Engineer: The target is a response regulatory domain-containing protein.

Target sequence: MEKKLLVIDDNDEYRGLMLQYFSGKGYIVDAVCSGRQGVEKALLGRPDIIILDAMMPRFSGVEVLRELQVDELTSSIPVLLVSGHAFDDGIKTLFCLEPNCADFLPKSADLAPLHRKIEECLSKW

Starting minibinder sequence: SDEEEERERQIRELTRLGIYARRVLNRARRRGDRRFARLIDRFLTLVYLLLLEPSPELEDEYEEVRREFDRNDRRFRREDRRRGYR

Co-folded model of the target and the binder:
């Protein structure tokens, strides 16, 4: 059974990189450029996992994360937060106290670590 | 620098407050205090945003919401003691 991946990231280049990479790994990938589109696609598409940019203008990844929590249709979907900034373990621990946040990872051009985390989450969630 | 040290202190404070506020949020939701739960959600959002990328506008909003959170947290703790919650 193919897994559905929703990517929510306003950076066109990184979004394209993820779309190409994960489609090549056999995922059904939907990729959107804004938090509002992301919430809508999560409700309609029912993805198995969401990759979410923490830092987006106007409707941030943090706001998306929390909005997904309040709707019963999306609250069980695991979310992997990504950011261009490296953060210490204390900050990561705080974000991962959010029930739908599976991990908080730095963005990298090497997507293999993200892929491994996605597969880990899909096996447990 | 002095600016870097101040930011590091801010991060530590915001992280500690975030952890505390998350516990209060869980209790407010269990009690059905929806108004306070919404306030805590807004407060936590501002804590997270300030941890990711501070700005003067966010800091101003944070201080306003922080004062409201503190007032409601004091009220909430008093009500817990009356109801026998720990």
């Amino acid at each position: 059974m193919e897994k559905k991946l929703l990517v929510i990231d306003d950076n066109d280049e990184y979004r394209g990189l993820m779309l190409q990479y994960f489609s090549g790994k056999g995922y059904i990938v939907d990729a959107v450029c804004s938090g509002r589109q992301g919430v809508e696609k999560a409700l309609l598409g029912r993805p198995d996992i969401i990759i979410l940019d923490a830092m987006m203008p106007r409707f941030s990844g943090v706001e998306v994360l929390r909005e997904l929590q309040v709707d019963e249709l999306t609250s069980s979907i695991p979310v992997l937060l990504v950011s261009g900034h490296a953060f210490d373990d204390g900050i990561k621990t705080l974000f991962c106290l959010e029930p739908n946040c599976a991990d908080f990872l730095p963005k990298s051009a090497d997507l293999a670590p993200l892929h491994r985390k996605i597969e880990e989450c899909l096996s447990k969630w | 620098s002095d600016e870097e040290e101040e930011r590091e202190r801010q991060i530590r404070e915001l992280t500690r407050l975030g952890i505390y506020a998350r516990r209060v949020l869980n209790r407010a939701r269990r009690r059905g205090d929806r108004r306070f739960a919404r306030l805590i959600d807004r407060f936590l959002t501002l804590v997270y945003l300030l941890l990711l990328e501070p700005s003067p506008e966010l800091e101003d909003e944070y201080e306003e919401v922080r004062r409201e959170f503190d007032r409601n947290d004091r009220r909430f703790r008093r009500e817990d003691r009356r109801r026998g919650y720990r």

Analyst: All structures and outcomes here are computed predictions, unverified by measurement.

Engineer: Does the binder mutation L49E loosen the hold on the target?

Analyst: No, the predicted hold is about the same. L49, in the binder's second helix, only grazes target S60 and V62. Glutamate hydrogen-bonds to S60 but sits near the negative target E63, while binder I19 loses contact with target L97. Gains and costs may cancel. The starting sequence remains the working design.

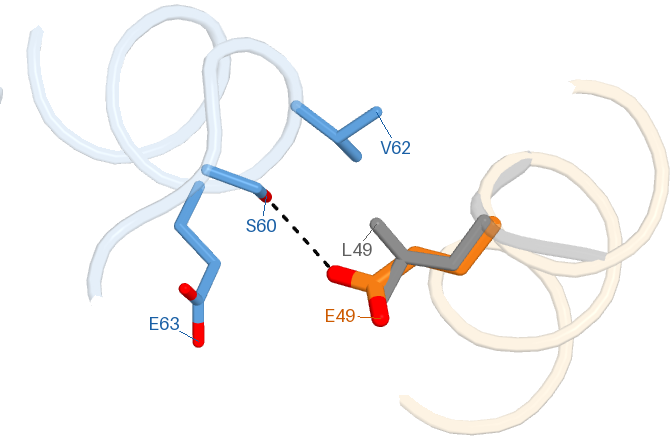
L49E beside target S60, V62 and E63, with the old side chain gray, the new one orange and target residues blue. Throughout, dashed lines are the polar contacts of just the one model drawn; the description keeps to bonds found in a majority of the models.

Engineer: Is it correct that T45K outperforms the working design?

Analyst: No, predicted binding is on par. In the second helix, T45 lightly brushes target V62, E63 and R66. Lysine rests against E63 and forms a salt bridge with it. Such charge pairs compete with water, which may explain the lack of benefit. The mutation is not kept.

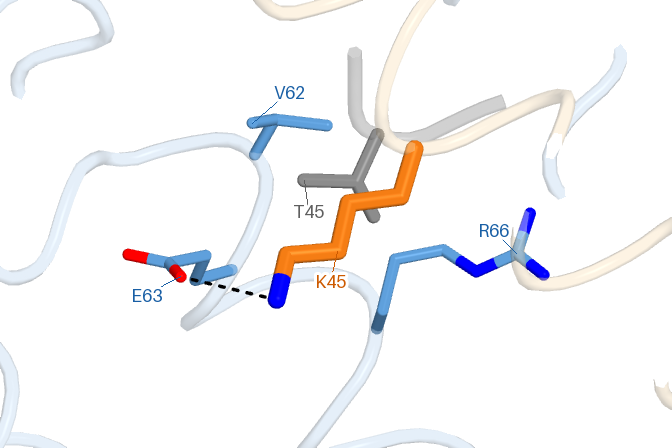
T45K with target V62, E63 and R66.

Engineer: Should R22Q keep, gain or lose binding?

Analyst: It is predicted to keep it. R22, in the first helix, lies against target L97 and forms a salt bridge with target E98, but is close to the positive target R66. Glutamine keeps the L97 contact and hydrogen-bonds to E98, plausibly giving up attraction and repulsion together. Binder L52 also loses contact with target A54. The working design is unchanged.

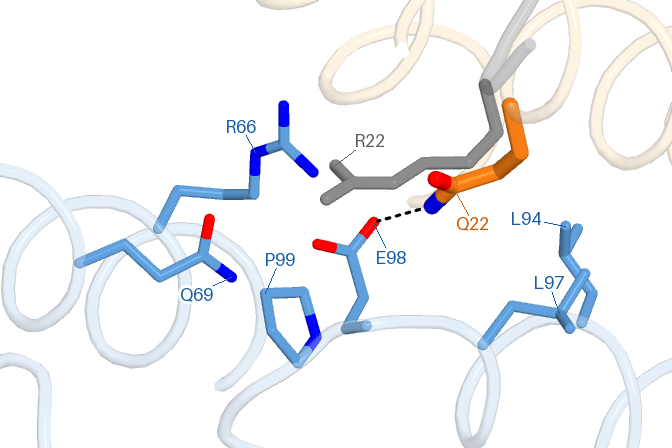
R22Q among target residues including R66, L97 and E98.

Engineer: How does G18D stack up against the working design?

Analyst: Behind it in predicted binding. G18, in the first helix, hardly reaches target L94. Aspartate presses against that leucine, as binder T15 now does, while binder I19 loses target L97. A charged side chain probably fits poorly so close to a hydrophobic surface. Glycine stays.

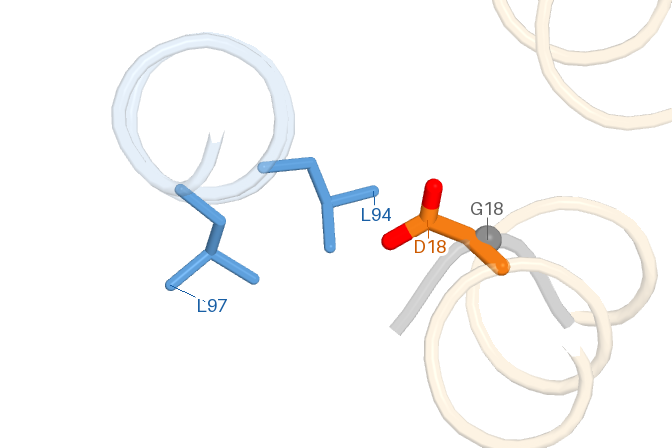
G18D beside target L94 and L97.

Engineer: Does L52K reduce the binder's hold?

Analyst: Yes, the predicted hold is greatly reduced. L52, at the end of the second helix, nestles among target A54, M55, V62, F87, F95 and F104. The lysine candidate has no reliable bound arrangement, so its contacts are unknown. Burying a charge in that nonpolar pocket is likely costly, and leucine is retained.

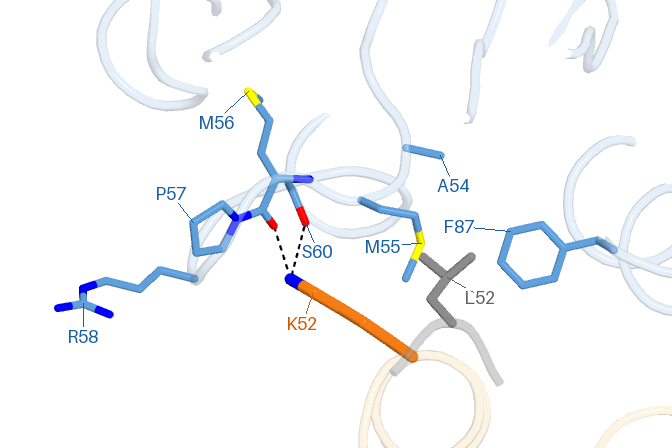
L52K with target residues including A54, M55 and F87.

Engineer: Would you say R22G binds better than the working design?

Analyst: No, it is expected to bind worse. Glycine gives up arginine's contacts with target L97 and E98 and makes no lasting ones of its own. Binder L52 also loses target A54 and F87. Relief from the repulsion of target R66 apparently cannot compensate, and glycine may destabilize the helix. It is set aside.

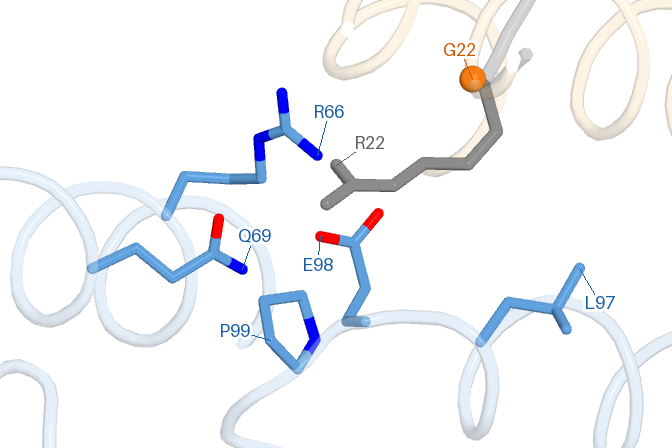
R22G near target R66, L97 and E98.

Engineer: Is L25A expected to keep, gain or lose binding?

Analyst: It is expected to lose binding. L25, in the first helix, only skims target R66, and alanine makes no stable contact. Binder L52 again loses target A54 and F87, so L25 may help position the helices, though its own slight contact explains little. Leucine stays.

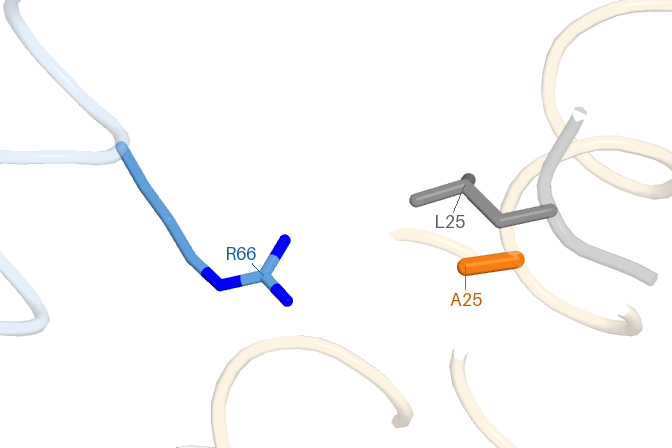
L25A beside target R66.

Engineer: Where does I19F stand against the working design?

Analyst: Far ahead in predicted binding. I19, in the first helix, rests on target L94 and L97. Phenylalanine keeps both and reaches target T93 too. Its broad ring probably covers this largely hydrophobic helix face better, even though binder L52 and E53 lose their packing against target M55. I19F enters the working design.

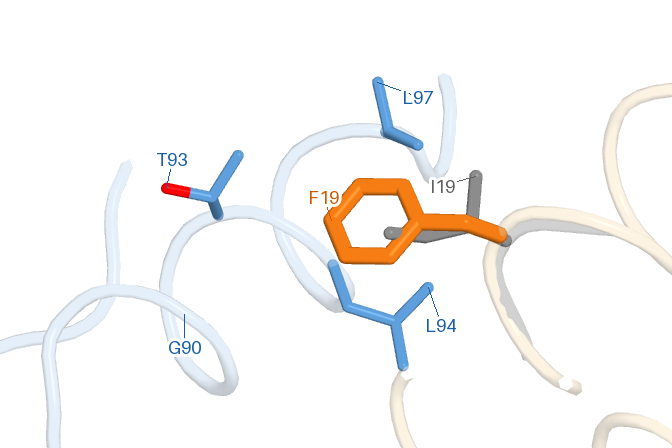
I19F with target G90, T93, L94 and L97.

Engineer: With F19 in place, does R22Q weaken the hold?

Analyst: No, the predicted hold becomes firmer. As before, glutamine keeps target L97, trades the salt bridge with target E98 for a hydrogen bond, and removes a positive charge near target R66. This time no contact is lost elsewhere, which may account for the difference. A mutation's effect can depend on the rest of the sequence. R22Q is carried forward.

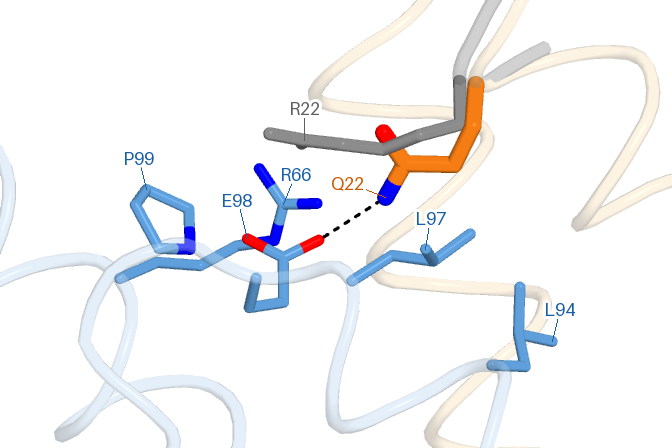
R22Q with target R66, L94, L97, E98 and P99.

Engineer: Is it fair to say L51M outperforms the working design?

Analyst: No, it is predicted to underperform by a wide margin. L51, in the second helix, sits against target I91, whereas methionine meets target L94 instead. The branched leucine may fill the space by I91 in a way that flexible methionine does not. L51 is retained.

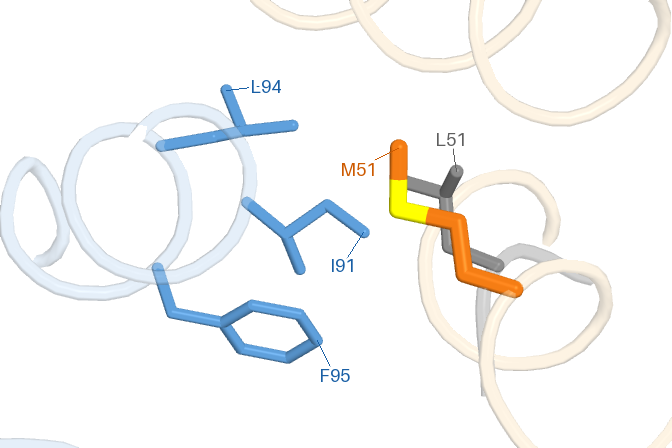
L51M beside target I91, L94 and F95.

Engineer: Does Y48F keep, gain or lose binding?

Analyst: It is predicted to lose a great deal. Y48, in the second helix, contacts target V62, L94, F95 and E98 and hydrogen-bonds to E98. Phenylalanine preserves the packing but lacks the hydroxyl for that bond, and binder Q22 loses its own bond to E98. Leaving the carboxylate without either partner may be the cost. Tyrosine stays.

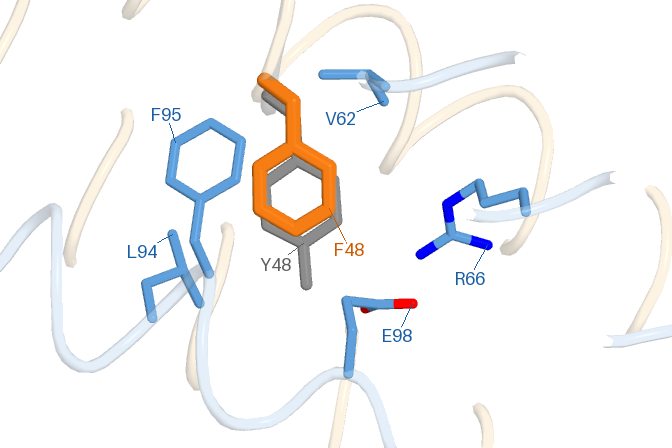
Y48F among target V62, R66, L94, F95 and E98.

Engineer: How does Y48L compare with the working design?

Analyst: Roughly level in predicted binding. Leucine touches the same four target residues and also cannot hydrogen-bond to E98, so that bond alone seems dispensable. Here binder Q22 keeps its bond, binder D41 gains a backbone hydrogen bond with target R66, and binder L52 gains contact with target V62. These may compensate, but the candidate is not adopted.

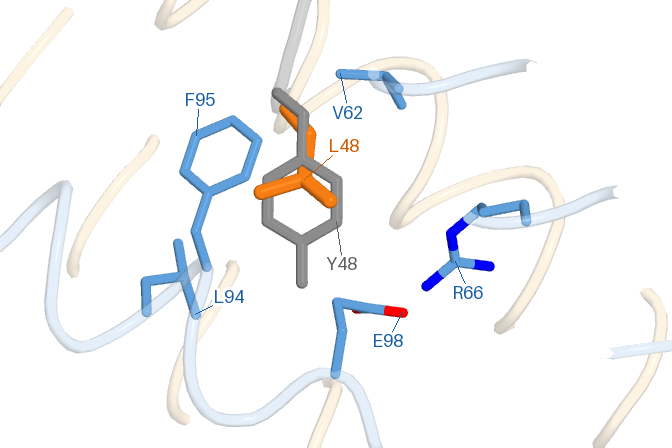
Y48L with target V62, R66, L94, F95 and E98.

Engineer: Does E53I lessen the grip on the target?

Analyst: No, the modelled grip is essentially unaffected. E53, in the loop after the second helix, makes only glancing contact with target M55. Isoleucine packs against it, a reasonable nonpolar pairing, but perhaps too peripheral to matter. The working design keeps E53.

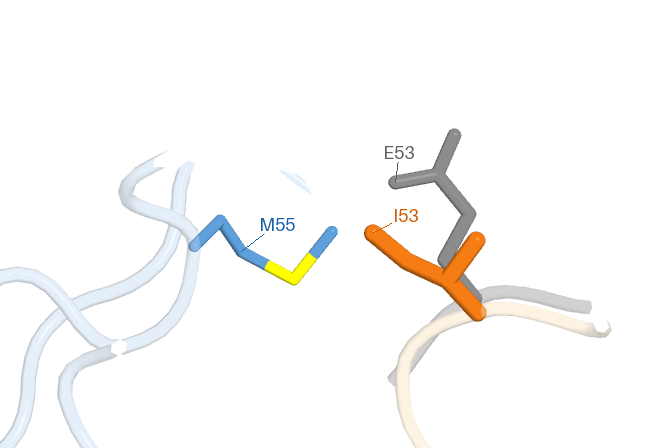
E53I beside target M55.

Engineer: Is it correct that Y48E binds better than the working design?

Analyst: No, the two are predicted to be on par. Glutamate still contacts target V62 and F95, but gives up tyrosine's contacts with target L94 and E98 and brings a like charge near E98. A new salt bridge with target R66 may offset those costs. Y48 remains.

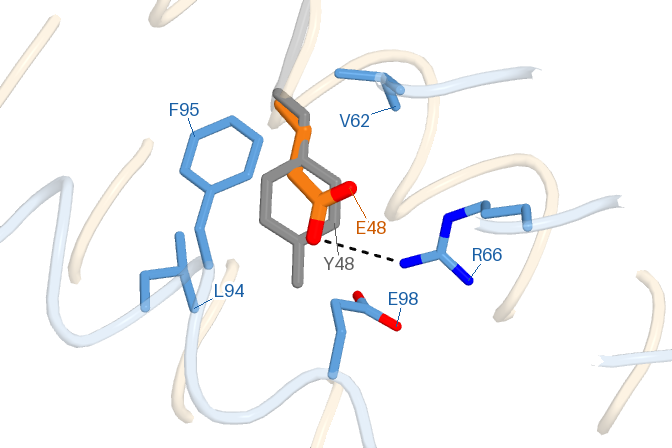
Y48E near target V62, R66, L94, F95 and E98.

Engineer: What is expected of G18W: binding kept, gained or lost?

Analyst: A large loss is expected. Glycine just brushes target L94, and with tryptophan the binder cannot be placed with confidence. Taken with G18D, this suggests that the binder approaches too closely here to accommodate either side chain. G18 is kept.

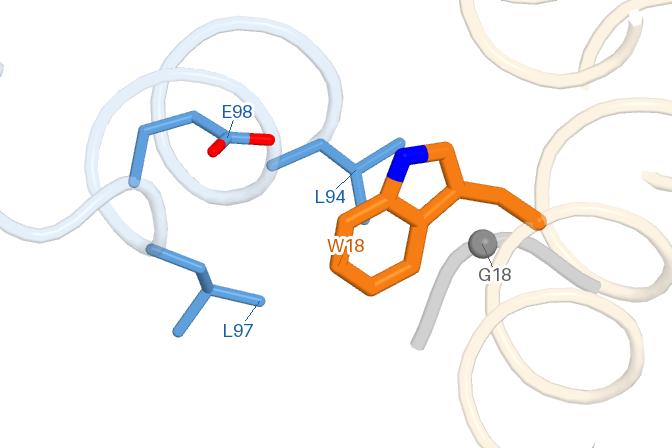
G18W with target L94, L97 and E98.

Engineer: How does Y48H fare against the working design?

Analyst: Far behind in predicted binding. Histidine retains the packing against target V62, L94, F95 and E98, but the hydrogen bonds to E98 from binder positions 48 and 22 both disappear. Y48F shares that double loss, while Y48L and Y48E spare the Q22 bond, which suggests that E98 needs at least one partner. Tyrosine stays.

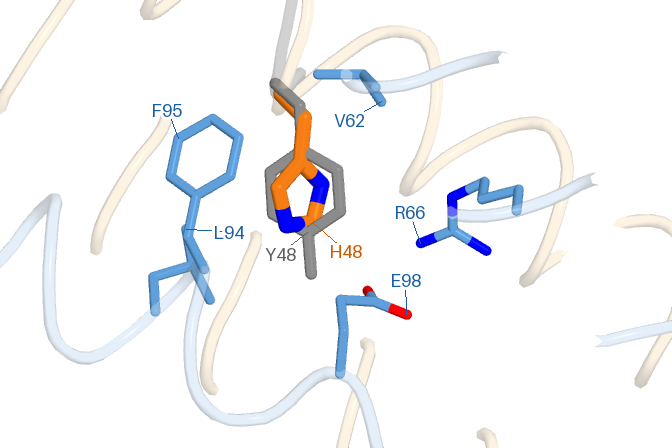
Y48H among target V62, R66, L94, F95 and E98.

Engineer: Does D41N reduce the hold on the target?

Analyst: No, the computed hold is firmer. D41, in the second helix, forms a salt bridge with target R66. Asparagine instead packs against R66 and hydrogen-bonds to it, including through the backbone. This closer fit may outweigh the lost charge pair and the lost contact between binder L52 and target F104. D41N is kept.

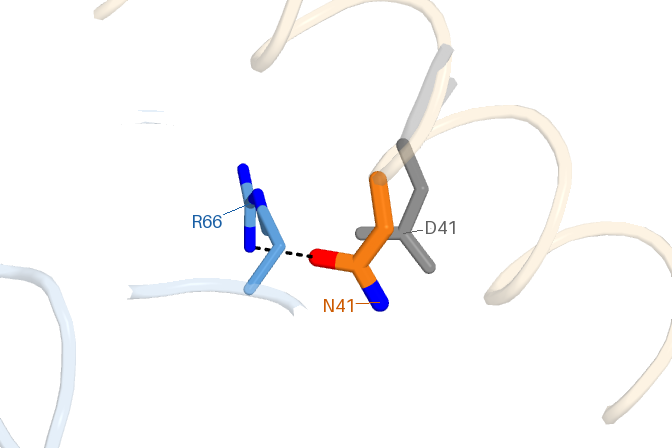
D41N beside target R66.

Engineer: Which design is best overall?

Analyst: I19F+R22Q+D41N, which is predicted to bind far better than the start and has a confidently modelled interface.

Final sequence: SDEEEERERQIRELTRLGFYAQRVLNRARRRGDRRFARLINRFLTLVYLLLLEPSPELEDEYEEVRREFDRNDRRFRREDRRRGYR

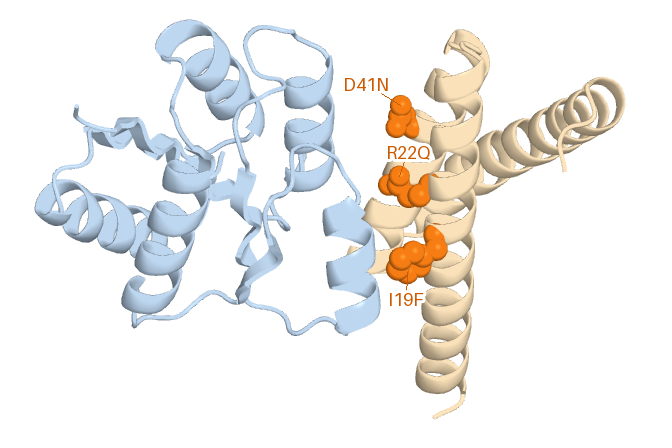
The whole final complex, with the target pale blue, the binder pale orange and the side chains of I19F+R22Q+D41N as orange spheres.

Engineer: What does this target want from a binder?

Analyst: The predictions favor a well-fitted hydrophobic center. On the binder, that means an aromatic F19 over target T93, L94 and L97, a branched L51 against target I91, and a nonpolar L52 among target A54, F87 and F95. Binder Y48 spans target V62, L94 and F95 and hydrogen-bonds to E98, although leucine or glutamate serves about as well.

Beside that center, they favor neutral amides facing the target's charges: binder N41 at R66 and, with F19 present, binder Q22 at E98. New contacts from binder positions 45, 49 and 53 bring no clear predicted gain.

They argue against aspartate or tryptophan in place of binder G18, lysine at 52, methionine at 51, and trimming 22 to glycine or 25 to alanine. They also disfavor phenylalanine or histidine at 48, which leave target E98 without either hydrogen bond from the binder.